Mutating a nanobody against the FDX-ACB domain of phenylalanine-tRNA ligase

The target was the FDX-ACB domain of the phenylalanine-tRNA ligase beta subunit from Mycobacterium leprae: SPFPAVLQDVSLVVSTQVPAQEVQDAIRDGAGELLEDIQLFDVFTGSQIGEDCKSLTFALRFRAPDRTLTEDDASAARDAAVRHAAERVGATLR

The starting nanobody, numbered sequentially like the target, was: QVQLVESGGGLVQAGGSLRLSCAASGRTDSINVMGWFRQAPGKEREFVAVVFVDDGSTDYAHSVKGRFTISRDNAKNTVYLQMNSLKPEDTAVYYCAVQVEEDEYYYTTYWGQGTQVTVSS

Here is the predicted structure of the unmutated complex.
């Protein structure tokens, strides 16, 4: 596509027992067709995250094949992905 | 502070195996997470695998799950990455990373200098 991408990061907290792949799958399923690529690029834990929890940070790249996306378009897709991850794997937005 | 020494990289044919190791020294008593990231030319650094010190659980990037295994030796503060069924796409500089909780508000990630892994087809 010749149209520019919109890049957003999202950080989610889940139980350490939830595989990162399940979180990533939930994000992909919830974000829909505008999500071109997703990459987990940070994993951490500590007292601020909560016992037995981890923080996962994903880089999201959104693109449409036929137009330039607005930030609002990308944010709506990201918000849908966050809601889906919350429902599917218990993720909370950091 | 924490010093990290990686080893085990090199050149290998596709389908082959390598074992990376990373020894942590210095202030290691507050290490919460040990893991590996990698950076291929022209790409951003990406997550590969981690092990959580407190419960021993592990996590992996989708692209390596089933082929790579992370493990650690608590007595030596050393983390390993066993890499099997290597593909040319695994070619990258691999960085050891450890996360130290400095206090309840601050975390520091320490990085090794990296070890090159090159997988030829």

None of these nanobodies was made or assayed, so every structure and binding effect is a prediction.

The first mutant was Val50→Met + Tyr107→Leu. In the binder's CDR2, Val50 rested against target Val43, while Tyr107 in CDR3 had no lasting contact. The pair was predicted to diminish binding and was discarded. No reliable pose emerged. Methionine may have been too long for the space beside Val43, but either mutation could have been responsible.

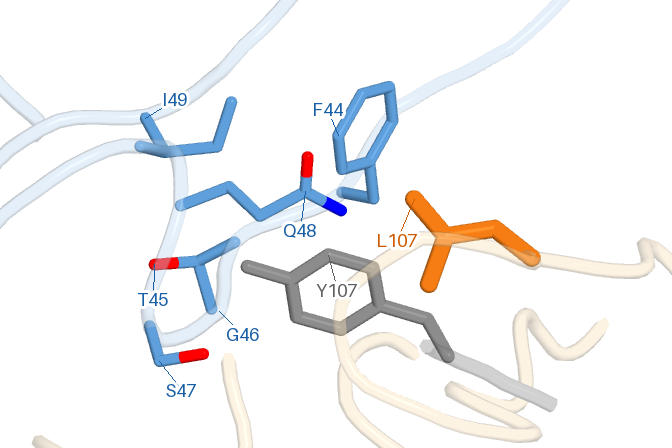
Tyr107→Leu near target Phe44 to Ile49, with the old side chain gray, the new one orange and target residues blue. Each close-up shows one of several predicted models, with close polar atoms joined by dashes; the text counts only contacts that most of the models share.

Ser57→Asp + Glu104→Asp altered a CDR2 serine that grazed target Thr16 and Gln17, and a CDR3 glutamate with a backbone-mediated hydrogen bond to target Gln48. The calculation disfavored this mutant and could not place it with confidence. Such a bond can survive a side-chain change, so its presence offered no clear explanation.

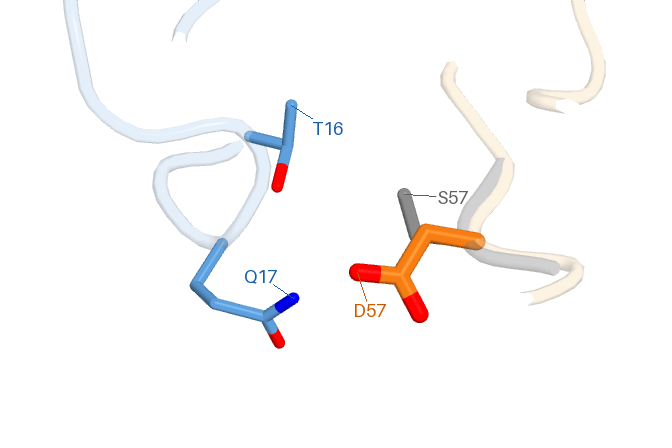
Ser57→Asp beside target Thr16 and Gln17.

Glu104→Asn + Tyr107→Phe removed a charge from the binder residue bonded to target Gln48 and a hydroxyl from the tyrosine that lacked a steady partner. A weaker binder was expected. Its position on the target was uncertain, and the two effects could not be separated.

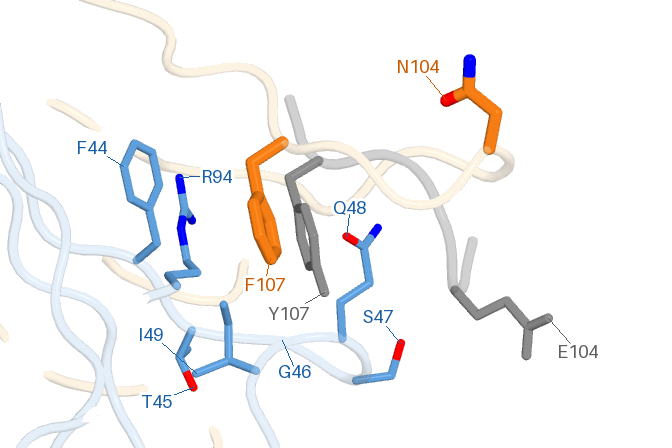
Glu104→Asn + Tyr107→Phe with target Phe44 to Ile49 and Arg94.

Ser57→Tyr + Asp59→Ser changed two CDR2 residues. Ser57 only brushed the target, but Asp59 lay against target Pro19 and Ala20, hydrogen-bonded to the Ala20 backbone and formed a salt bridge with Lys54. The mutant was disfavored by the calculation, and no dependable pose was found. Serine cannot form a salt bridge, a plausible cause, although the bulkier residue at 57 may also have mattered.

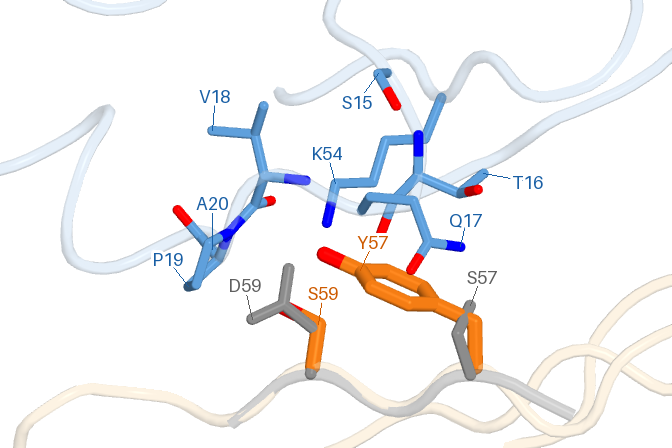
Ser57→Tyr + Asp59→Ser with target Ser15 to Ala20 and Lys54.

Glu104→Tyr, made alone, replaced the binder residue with the backbone-mediated bond to target Gln48. It was predicted to diminish binding, and the complex was poorly defined. With no second mutation to blame, the glutamate side chain appeared preferable here, perhaps for its effect on the shape of CDR3.

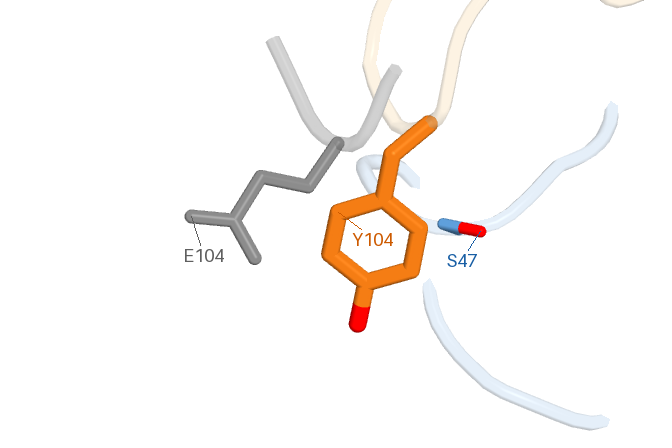
Glu104→Tyr near target Ser47.

In Phe52→Tyr + Tyr107→Lys, the CDR2 phenylalanine had been nestled among target Val43, Thr45 and Lys54, whereas Tyr107 had no regular partner. This mutant was expected to be a weaker binder and gave no trustworthy pose. Burying a new hydroxyl without a hydrogen-bond partner is costly and may have contributed, but the lysine's share was unknown.

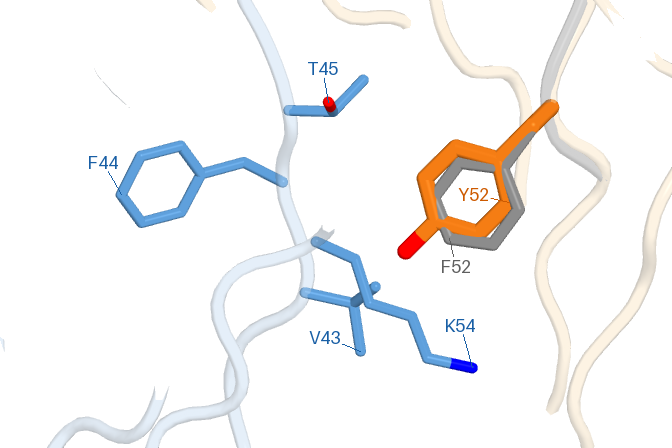
Phe52→Tyr against target Val43, Phe44, Thr45 and Lys54.

Asn32→Ser shortened a CDR1 residue that leaned on target Thr45. The calculation disfavored it and left the binding geometry unresolved. Serine probably reached the target loop less well than asparagine.

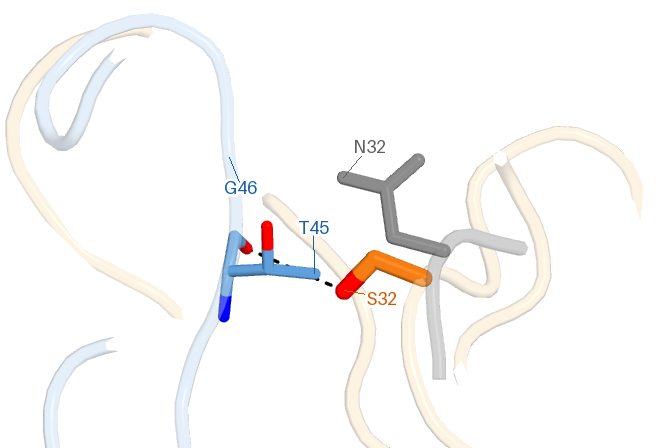
Asn32→Ser beside target Thr45 and Gly46.

Glu101→Leu + Tyr107→Asp paired two CDR3 mutations. Glu101 lay along target Gly46 and Ser47 and hydrogen-bonded to both the backbone and side chain of Ser47; Tyr107 had no stable contact. Binding was predicted to diminish, and the starting sequence remained the working design. No convincing pose was obtained. Leucine's side chain cannot make those hydrogen bonds, which may account for part of the loss.

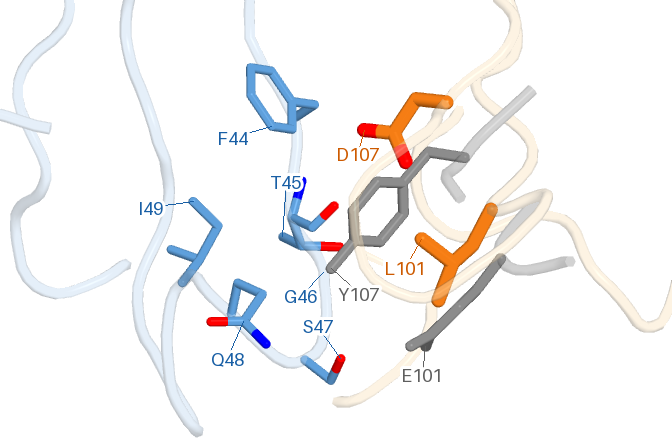
Glu101→Leu + Tyr107→Asp with target Phe44 to Ile49.

Asp55→Tyr + Tyr107→His combined another substitution of the unengaged tyrosine with one in CDR2, where Asp55 hydrogen-bonded to target Thr16 but sat near the like-charged target Asp52. The pair was predicted to boost binding greatly and became the working design. Tyr55 lay against target Glu51 and Asp52 and bonded to the Asp52 backbone, while His107 hydrogen-bonded to target Asp42 and met the Phe44 ring. Binder Glu104 traded its bond to Gln48 for packing. Relief of charge repulsion and a new CDR3 anchor were both plausible causes, and this mutant could not apportion the credit.

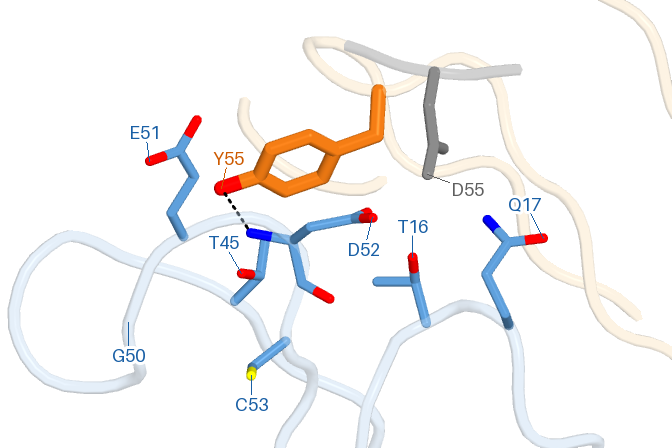
Asp55→Tyr with target Thr16, Gln17, Thr45 and Gly50 to Cys53.

Gln99→Met changed a CDR3 residue that, in the new working design, hydrogen-bonded to target Asp42 and the Val43 backbone and touched Phe44. The calculation favored the mutant, and it was carried forward. Met99 gave up the hydrogen bonds but stayed against Phe44, which binder Asn32 now also reached. A flexible, nonpolar side chain probably suited the aromatic ring better, since buried hydrogen bonds often do little more than replace those lost to water.

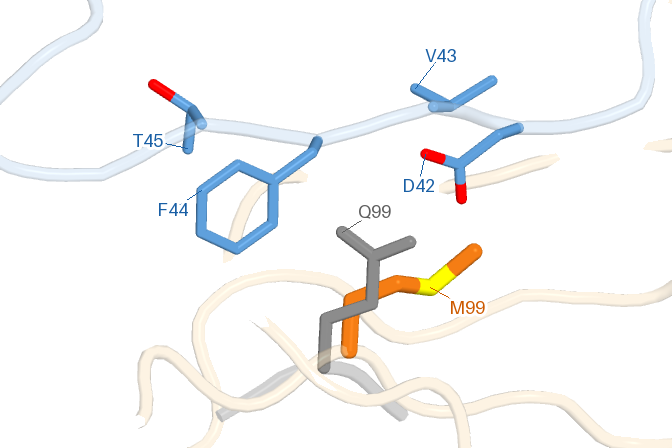
Gln99→Met with target Asp42 to Thr45.

Glu101→Thr + Tyr105→Arg again altered CDR3. Glu101 now spanned target Phe44, Gly46 and Ser47, with its bonds to Ser47 intact, and Tyr105 had a backbone-mediated bond to target Gln48. A much weaker binder was expected. Thr101 only skimmed Phe44 and Thr45, and Arg105 held no steady contact. Threonine was probably too short to reach Ser47, though both mutations loosened the hold on this part of the target.

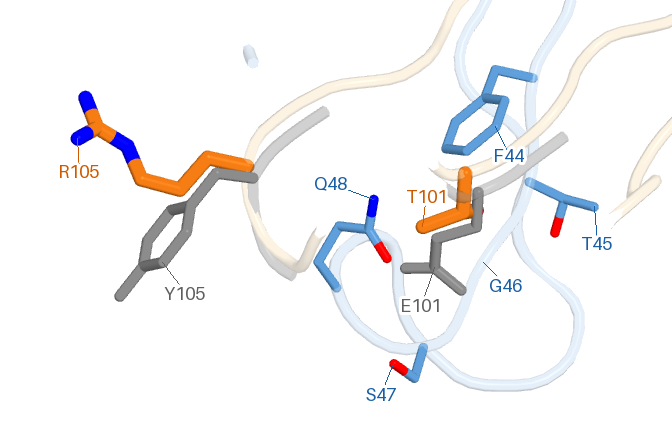
Glu101→Thr + Tyr105→Arg with target Phe44 to Gln48.

Tyr55→Phe removed the hydroxyl from a binder residue that, in the working design, contacted target Thr16, Thr45 and Asp52 and bonded to the Asp52 backbone. Predicted binding was essentially unchanged, and tyrosine was retained. Phe55 kept the packing without the hydrogen bond, while elsewhere binder Glu44 came near the like-charged target Asp37. The ring, rather than its hydroxyl, seemed to be the useful part.

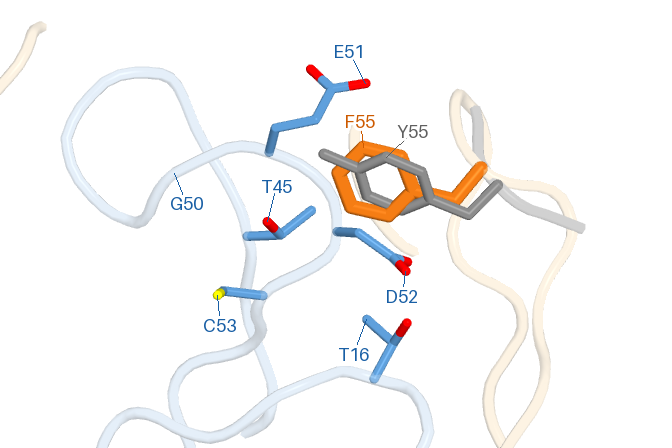
Tyr55→Phe with target Thr16, Thr45 and Gly50 to Cys53.

Val33→Phe enlarged a CDR1 residue that sat against target Phe44. It was strongly disfavored by the calculation, which could no longer settle on a pose. Binder Asn32, Met99, Glu101 and His107 already surrounded Phe44, so there was probably no room for another ring.

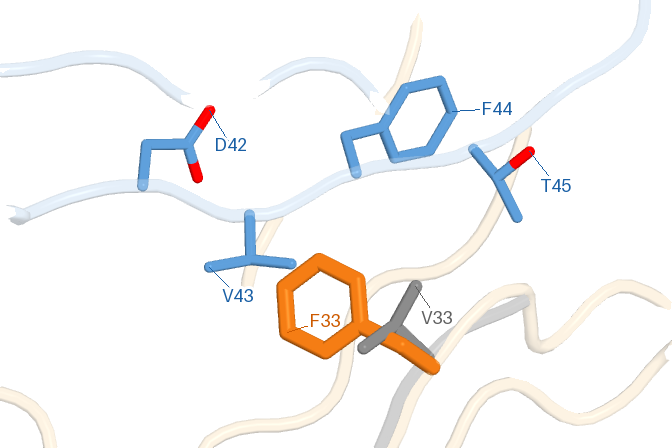
Val33→Phe with target Asp42 to Thr45.

His107→Tyr restored the binder's original residue in place of the histidine that bonded to target Asp42 and touched Phe44. The reversion was predicted to diminish binding sharply. Tyr107 made both of those contacts, and binder Tyr105 gained packing against Gln48, but binder Asn32 lost Phe44 and Glu101 lost its packing against Ser47. The larger ring may have nudged its neighbors aside, although the contacts hardly explained so large an effect. This single mutation did indicate that histidine mattered in its own right.

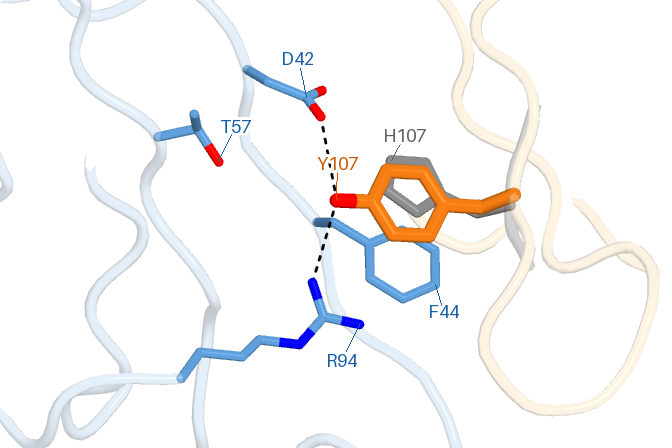
His107→Tyr with target Asp42, Phe44, Thr57 and Arg94.

Asp59→Trp + His107→Ile replaced two polar binder residues, the first engaged with target Pro19, Ala20 and Lys54, the second with Asp42 and Phe44. This mutant was expected to be a far weaker binder. It adopted a different pose, with Trp59 against target Leu7, Gln8, Asp9, Phe41 and Ala59 and hydrogen-bonded to Asp9, and Ile107 just grazing Ala20 and Leu40. The tryptophan's new contacts apparently could not make up for abandoning the original arrangement.

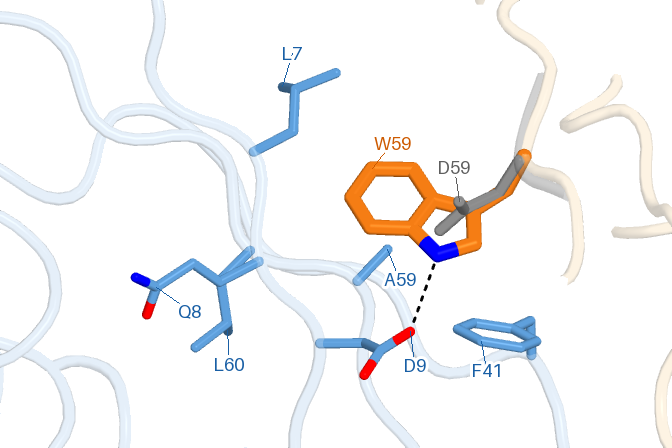
Asp59→Trp with target Leu7 to Asp9, Phe41, Ala59 and Leu60.

Tyr105→Arg + His107→Tyr changed the CDR3 residues bonded to target Gln48 and Asp42, respectively. The calculation disfavored the pair heavily. Arg105 scarcely reached Gln48, and Tyr107 touched Phe44 without bonding to Asp42. Binder Asn32 and Glu101 also lost Phe44, and Tyr55 lost Thr45. Because the reversion at 107 had been so costly alone, little could be concluded about the arginine.

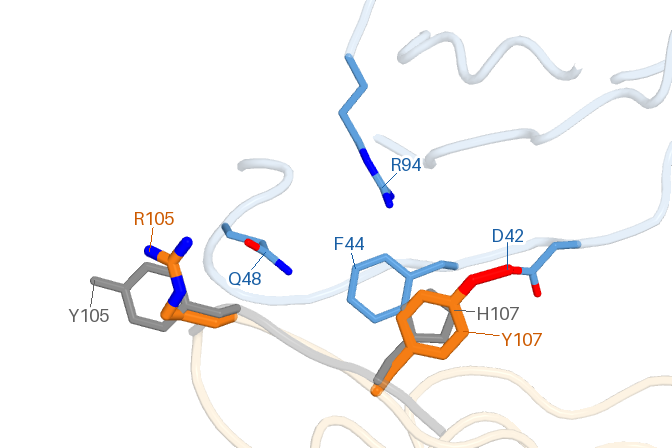
Tyr105→Arg + His107→Tyr with target Asp42, Phe44, Gln48 and Arg94.

Thr109→Gln lengthened a CDR3 residue that made only glancing contact with target Asp42. The calculation was indifferent to it, so threonine stayed. Gln109 lay against Asp42 and hydrogen-bonded to it and to the target Phe41 backbone. Binder Val33 gained contact with Val43 and His107 gained packing against Asp42, while Glu101 lost its packing against Ser47. The gains may have been offset by that loss and by the cost of immobilizing a flexible polar side chain.

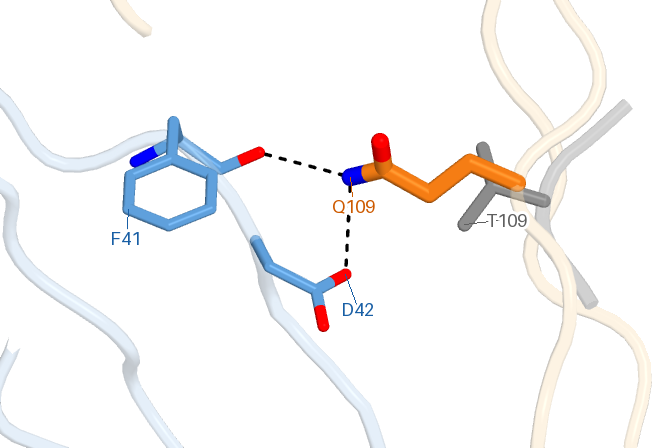
Thr109→Gln beside target Phe41 and Asp42.

Asp59→Met changed only the CDR2 residue that adjoined target Pro19, bonded to the Ala20 backbone and paired with Lys54. It was predicted to diminish binding severely, and no credible pose remained. Methionine could offer packing but no charge and no comparable hydrogen bond, suggesting that the carboxylate was what counted.

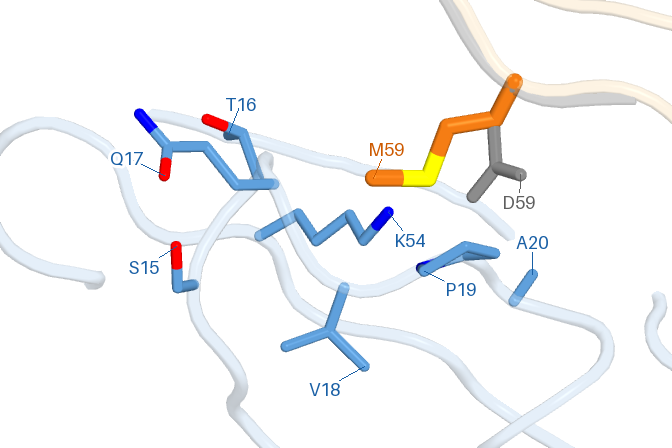
Asp59→Met with target Ser15 to Ala20 and Lys54.

Asp59→Tyr put a ring with a hydroxyl in place of the same binder aspartate, the partner of target Ala20 and Lys54. A much weaker binder was expected, and its placement was again uncertain. Serine, tryptophan, methionine and tyrosine had all appeared at 59 in disfavored mutants, the last two alone, consistent with a need for a compact, negatively charged group.

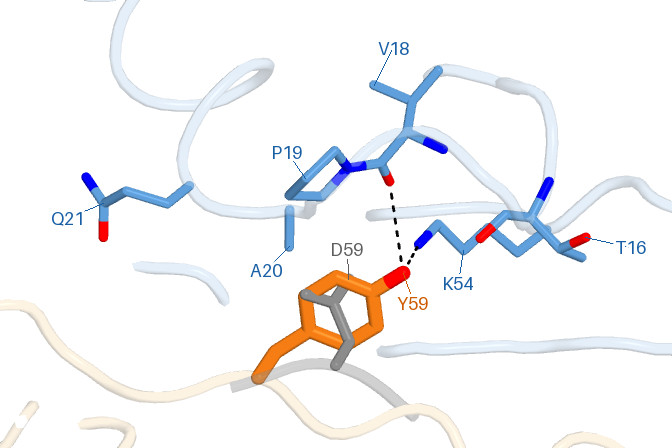
Asp59→Tyr with target Thr16, Val18 to Gln21 and Lys54.

The best design overall carried Asp55→Tyr + Gln99→Met + Tyr107→His. Its interface was modeled with confidence, and it was expected to be a far stronger binder than the starting nanobody.

Its sequence was: QVQLVESGGGLVQAGGSLRLSCAASGRTDSINVMGWFRQAPGKEREFVAVVFVDYGSTDYAHSVKGRFTISRDNAKNTVYLQMNSLKPEDTAVYYCAVMVEEDEYYHTTYWGQGTQVTVSS

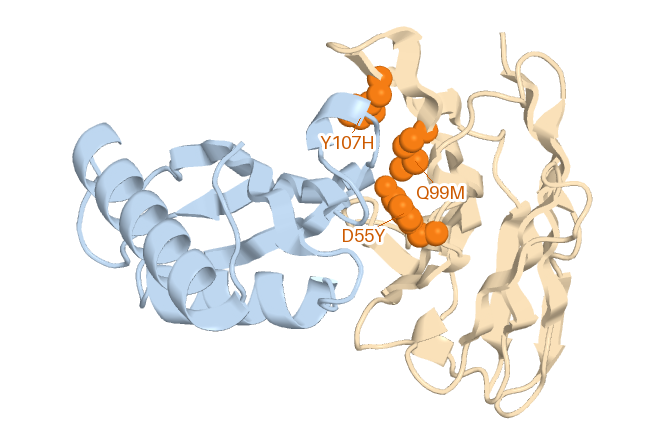
The whole final complex, with the target pale blue, the binder pale orange and the side chains that differ from the start as orange spheres.

The predictions favored a binder that covered the target strand from Leu40 to Phe44 with nonpolar side chains of fitting size. Binder Phe37 met target Phe41, Phe47 met Leu40, and Phe47, Val50 and Phe52 shared Val43. Around target Phe44, the calculation preferred a small valine at binder position 33, methionine over glutamine at 99, and histidine over tyrosine at 107, where it also bonded to target Asp42.

Around this core, the predictions favored specific polar partners: binder Asp59 for target Lys54 and the Ala20 backbone, Asn32 for Thr45, and, with less direct evidence, Glu101 for Ser47. Glu104 and Tyr105 were best left beside target Gln48. At binder position 55, next to the acidic target Asp52, either tyrosine or phenylalanine served.

The changes to avoid, by these predictions, were removing the carboxylate at 59, crowding target Phe44 with larger rings, shortening Asn32, and probably placing a negative charge at 55. Hydrogen bonds alone were a poor guide, since predicted binding held steady when they were added at 109 or removed at 55, and rose when they were given up at 99.